# A nanobody against a Paenibacillus helix-turn-helix regulator

The starting design is a 115-residue nanobody that sits on its target using all three CDRs and part of its framework. The target is a helix-turn-helix transcriptional regulator from Paenibacillus sp. 481, possibly just one domain of it.

Target: MIEPRNWLIRCRGSRTQIEVAQLSLIQRSSYSNIERGRRDPSVSVAKRIGQALGFQWQRFFEGSDAIDCDRVEAVLTRDKHSRLTNTTISL

Starting nanobody: QVQLQESGGGLVQPGGSLRLSCAASGSTFSILATGWYRQPPGKQREWVATILRDGDTGYADSVKGRFAISRDNAKNTVYLQMNDLKPEDTAVYYCNALRRTGKSWGQGTQVTVSS

All structures and outcomes here are computed, not measured. Numbering is sequential along each chain, with no antibody scheme.

The binder's A33, T50, L52 and L98 cover target helix residues E19, Q22 and L23 and loop residue L25, while its N96 hydrogen-bonds to Q22. Framework W47 lies against the target's L25, I26 and Q27, and the binder's L32 and R100 meet the target's last residue, L91. Each variant mutates the baseline, the best design so far.

## CDR2 and the middle of CDR3

T50I in CDR2 gives a predicted loss. The threonine rests against target Q22 and L25, and the isoleucine variant cannot be placed reliably. A partly polar spot may suit a small hydroxyl-bearing side chain better than a larger hydrocarbon.

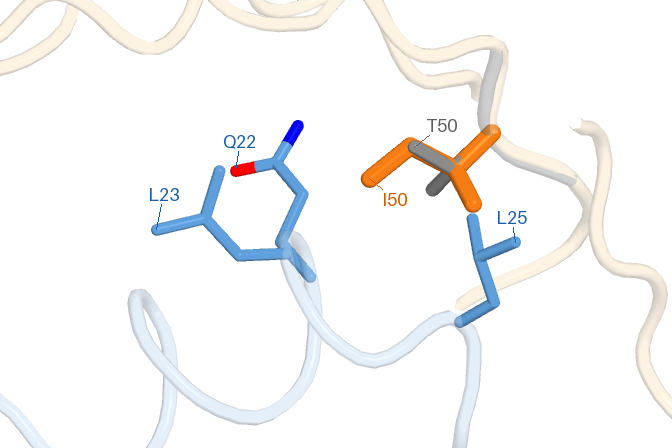
T50I overlaid on the baseline pose near target Q22, L23 and L25, with the old side chain gray, the new one orange and target residues blue. Each close-up shows one of several predicted models, with close polar atoms joined by dashes; a bond that most other predictions lack is treated as absent in the text.

R100Y in CDR3 leaves predicted binding about the same. Arginine lies against target L91. Tyrosine might offer similar surface, but the variant's pose is too uncertain to say.

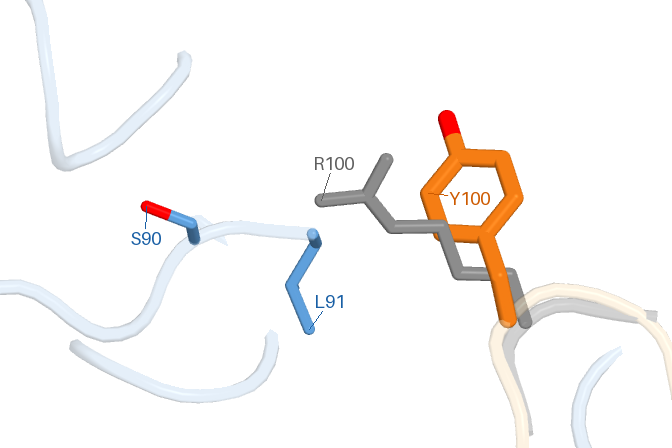
R100Y overlaid on the baseline pose, with target S90 and L91.

With R100G, the modelled interaction gets weaker. Glycine removes the side chain that meets target L91, and no dependable pose emerges. Since tyrosine is tolerated, lost bulk or added loop flexibility is a likelier cause than lost charge.

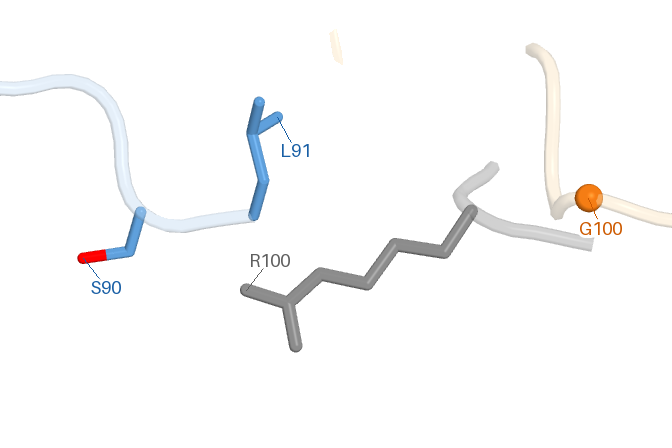
R100G overlaid on the baseline pose, with target S90 and L91.

R53E in CDR2 makes no appreciable difference to predicted binding. Neither residue keeps a consistent contact with the target, which probably explains why reversing the charge matters so little. The starting design remains the baseline.

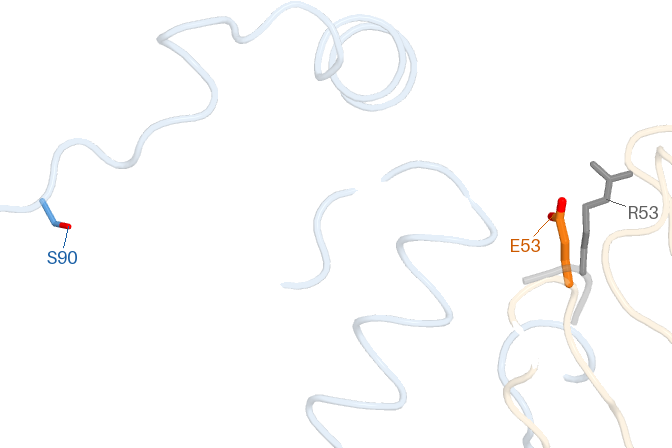
R53E, with target S90.

## CDR1 and CDR3 around the target helix

T34N in CDR1 produces a large predicted gain. Both threonine and asparagine only graze target Q22, but the binder's framework Y37 now packs against that glutamine. The benefit may therefore be indirect, through a change in how the nanobody sits. T34N joins the baseline.

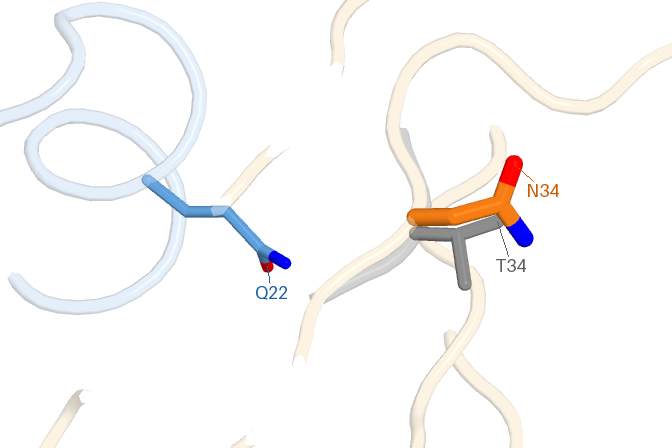
T34N, with target Q22.

L32F, also in CDR1, is expected to reduce affinity sharply. In this baseline the leucine just brushes target R15 and L23, and with phenylalanine the pose becomes uncertain. Such light contact hardly explains the loss, though a rigid ring could disturb the loop.

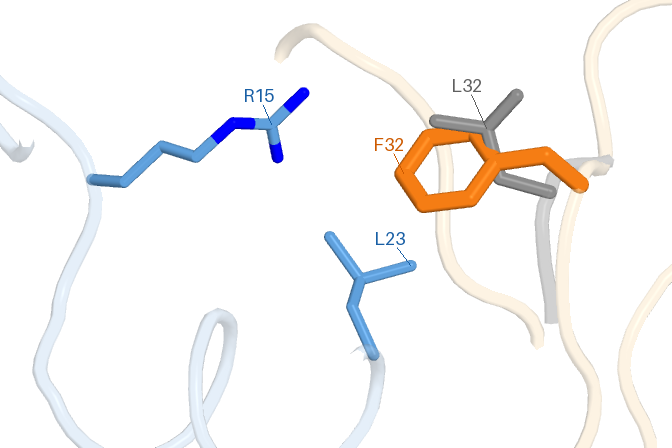
L32F overlaid on the baseline pose, with target R15 and L23.

Predicted binding is much weaker with L98Y in CDR3. Leucine fits against target E19 and L23, where it can cover the nonpolar parts of both. The tyrosine variant finds no convincing pose, perhaps because its ring is too large for that space.

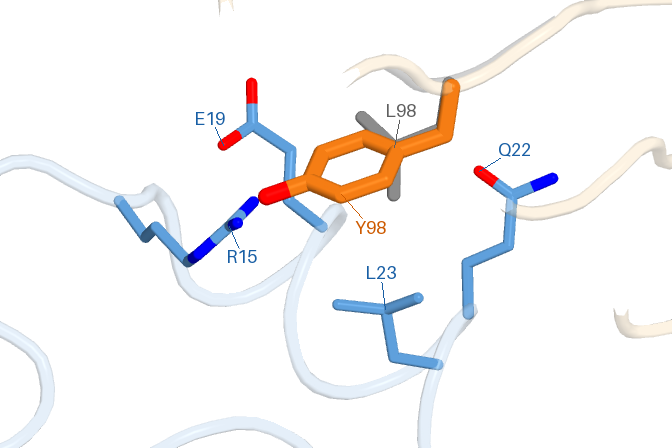
L98Y overlaid on the baseline pose, with target R15, E19, Q22 and L23.

G35R in CDR1 brings a large predicted loss. Glycine sits just within reach of target Q22, and the arginine variant has no reliable placement. A long, charged side chain here probably crowds the helix.

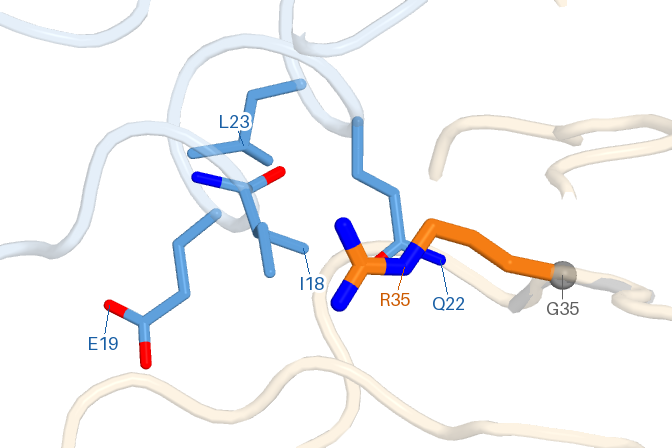
G35R overlaid on the baseline pose, with target I18, E19, Q22 and L23.

With L98F in CDR3, the modelled interaction gets much weaker. Leucine's packing on target E19 and L23 again gives way to an uncertain pose. Phenylalanine lacks tyrosine's hydroxyl, so ring size or shape is the likely problem in both variants.

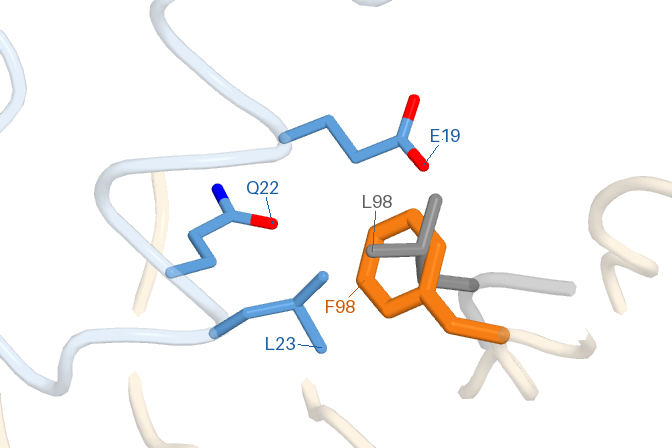
L98F, with target E19, Q22 and L23.

N96T in CDR3 is expected to reduce affinity greatly. Asparagine hydrogen-bonds to target Q22, while the threonine variant cannot be positioned with confidence. Threonine is polar too, but it is shorter and branched, and may not reproduce the amide's geometry.

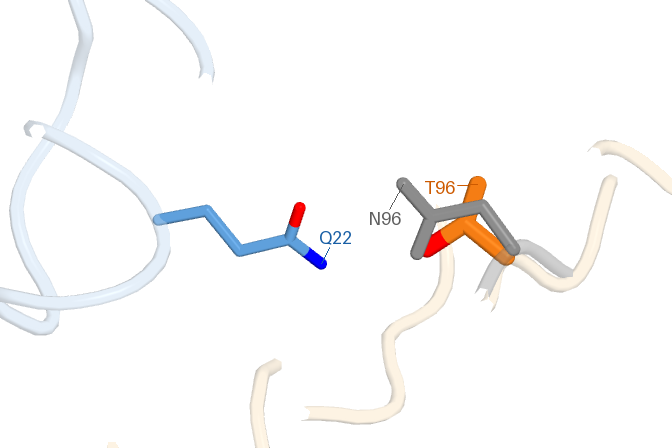
N96T overlaid on the baseline pose, with target Q22.

## The CDR2 edge and the helix face

D56P in CDR2 makes predicted binding stronger. Aspartate and proline each make only glancing contact with target L25, so the contacts do not explain the gain. Proline might stiffen the loop, or removing a charge beside a leucine might help. The baseline becomes T34N/D56P.

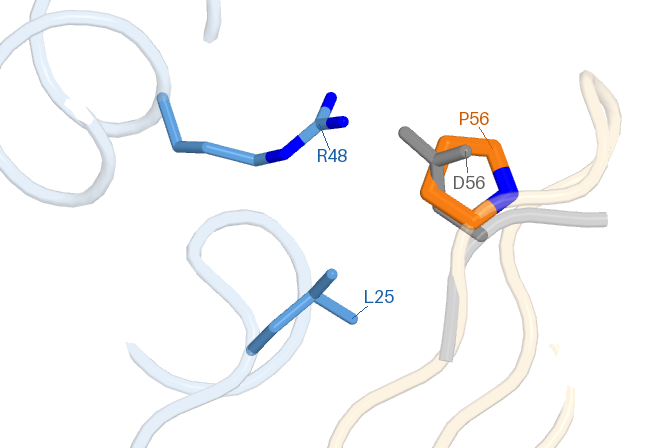
D56P, with target L25 and R48.

G35Q in CDR1 leads to a large predicted loss. Glycine's close approach to target Q22 is again replaced by an unreliable pose. Neutral glutamine fares as poorly as arginine, which points to limited room, or a need for glycine's backbone freedom, more than to charge.

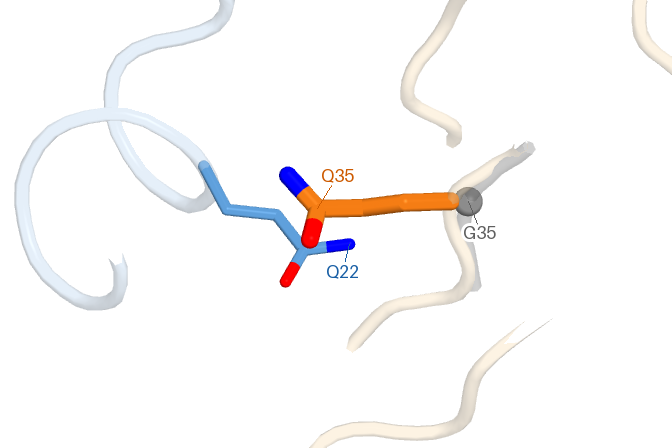
G35Q overlaid on the baseline pose, with target Q22.

## CDR3 at the helix and the target's tail

K103H in CDR3 leaves the modelled interaction essentially unchanged. Lysine forms a salt bridge with target E19, whereas histidine packs against target I18 and E19 and hydrogen-bonds to Q22. The binder's A33 also gains packing on Q22, while its Y37 loses it. These exchanges seem to cancel, and the mutation is not kept.

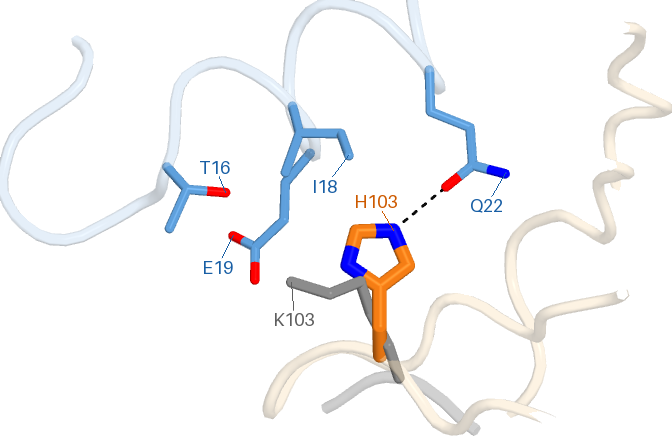
K103H, with target T16, I18, E19 and Q22.

For R100F in CDR3, predicted binding is weaker. Arginine has no persistent target contact in this baseline, and phenylalanine settles against target D79. A nonpolar ring is a poor partner for a carboxylate, which may contribute. Tyrosine was tolerated on a different baseline, so this is no general verdict on aromatics here.

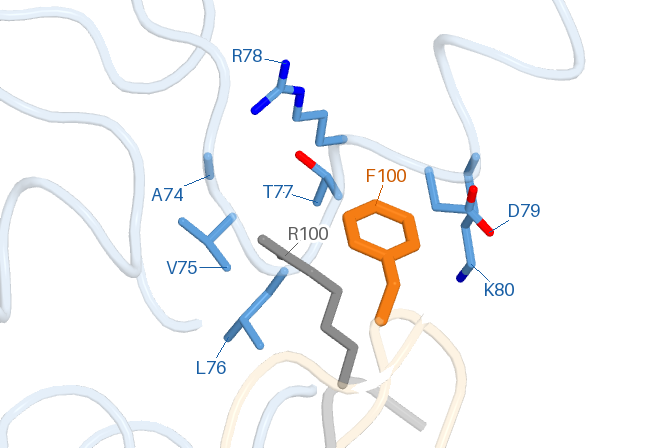
R100F, with the target stretch from A74 to K80.

K103L in CDR3 is expected to enhance affinity. Leucine gives up the salt bridge to target E19 and packs against that residue and I18. The binder's framework Y37 and W105 now close on I18 as well. Burying this isoleucine plausibly outweighs the ion pair. Histidine reaches I18 without drawing in those aromatics, which may explain its neutral result. The baseline is now T34N/D56P/K103L.

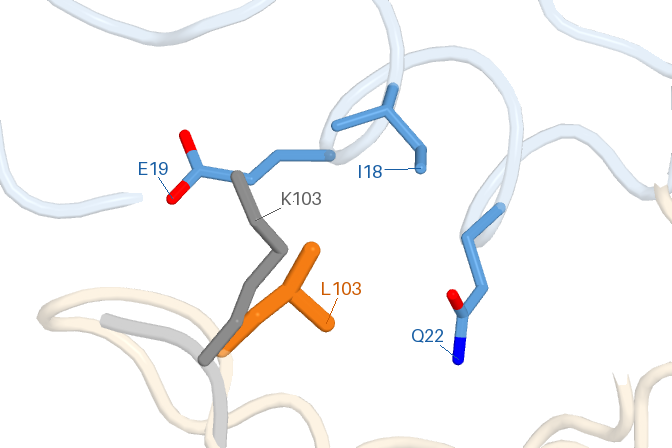
K103L, with the previous binder overlaid on the new pose and target I18, E19 and Q22.

## The rim at CDR2 and CDR1

T57V in CDR2 has little effect on predicted binding and is not kept. Threonine and valine have similar shapes and both only skim target L25, so exchanging a hydroxyl for a methyl probably changes little.

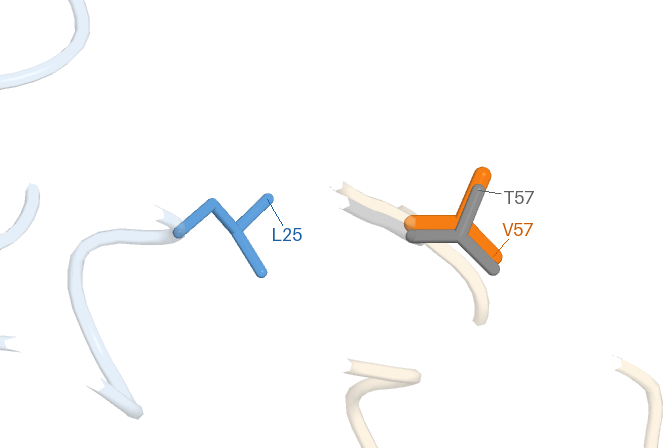
T57V, with target L25.

With L32W in CDR1, predicted binding is far weaker. Leucine lightly touches target L23 and V75 in this baseline, whereas tryptophan lies against target Q51 in a different pose altogether. Together with L32F, this suggests that aromatic bulk here is incompatible with the baseline's fit.

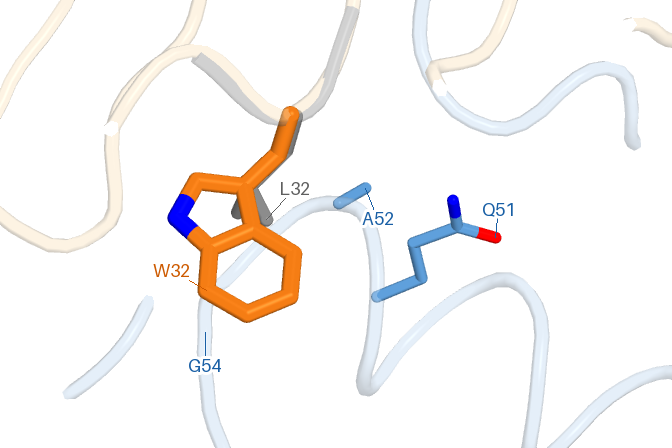
L32W, with the previous binder overlaid on the new pose and target Q51, A52 and G54.

## The whole interface

The best design is T34N/D56P/K103L, with a confidently modelled interface and much stronger predicted binding than the start.

Final nanobody: QVQLQESGGGLVQPGGSLRLSCAASGSTFSILANGWYRQPPGKQREWVATILRDGPTGYADSVKGRFAISRDNAKNTVYLQMNDLKPEDTAVYYCNALRRTGLSWGQGTQVTVSS

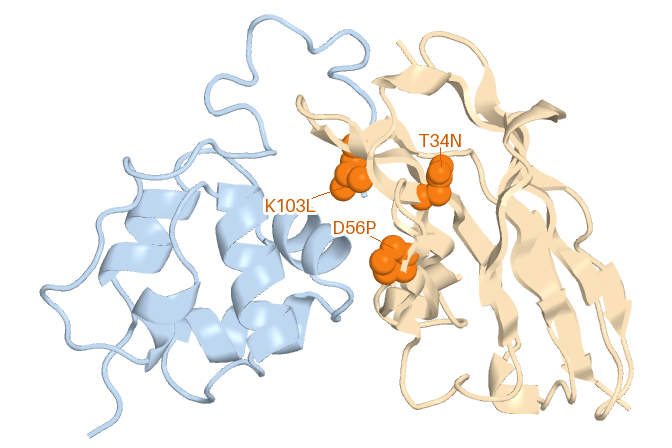
The final complex, with the target pale blue, the binder pale orange and the side chains that differ from the start as orange spheres.

The predictions favor a binder that surrounds target Q22 with polar partners and covers the nearby hydrophobic residues. Binder N96 and Y37 hydrogen-bond to Q22, with the small T50 packed alongside. Binder L103, Y37 and W105 enclose target I18, and leucine at 103 is preferred to a salt bridge with target E19. Binder L98 fits against target E19, L23 and L76, while L52 covers L23 and L25, and W47 covers L25 through Q27. Binder R100 hydrogen-bonds to target V75 and T77, partly through its own backbone. The framework aromatics and L52 were never varied, so their roles rest on modelled contacts alone.

Among the binder's lightly touching positions, the predictions favor asparagine at 34, glycine at 35 and proline at 56, and tolerate the changes tried at 53 and 57. They argue against aromatic rings at 32 or 98, long side chains at 35, isoleucine at 50, threonine at 96, and glycine or phenylalanine at 100.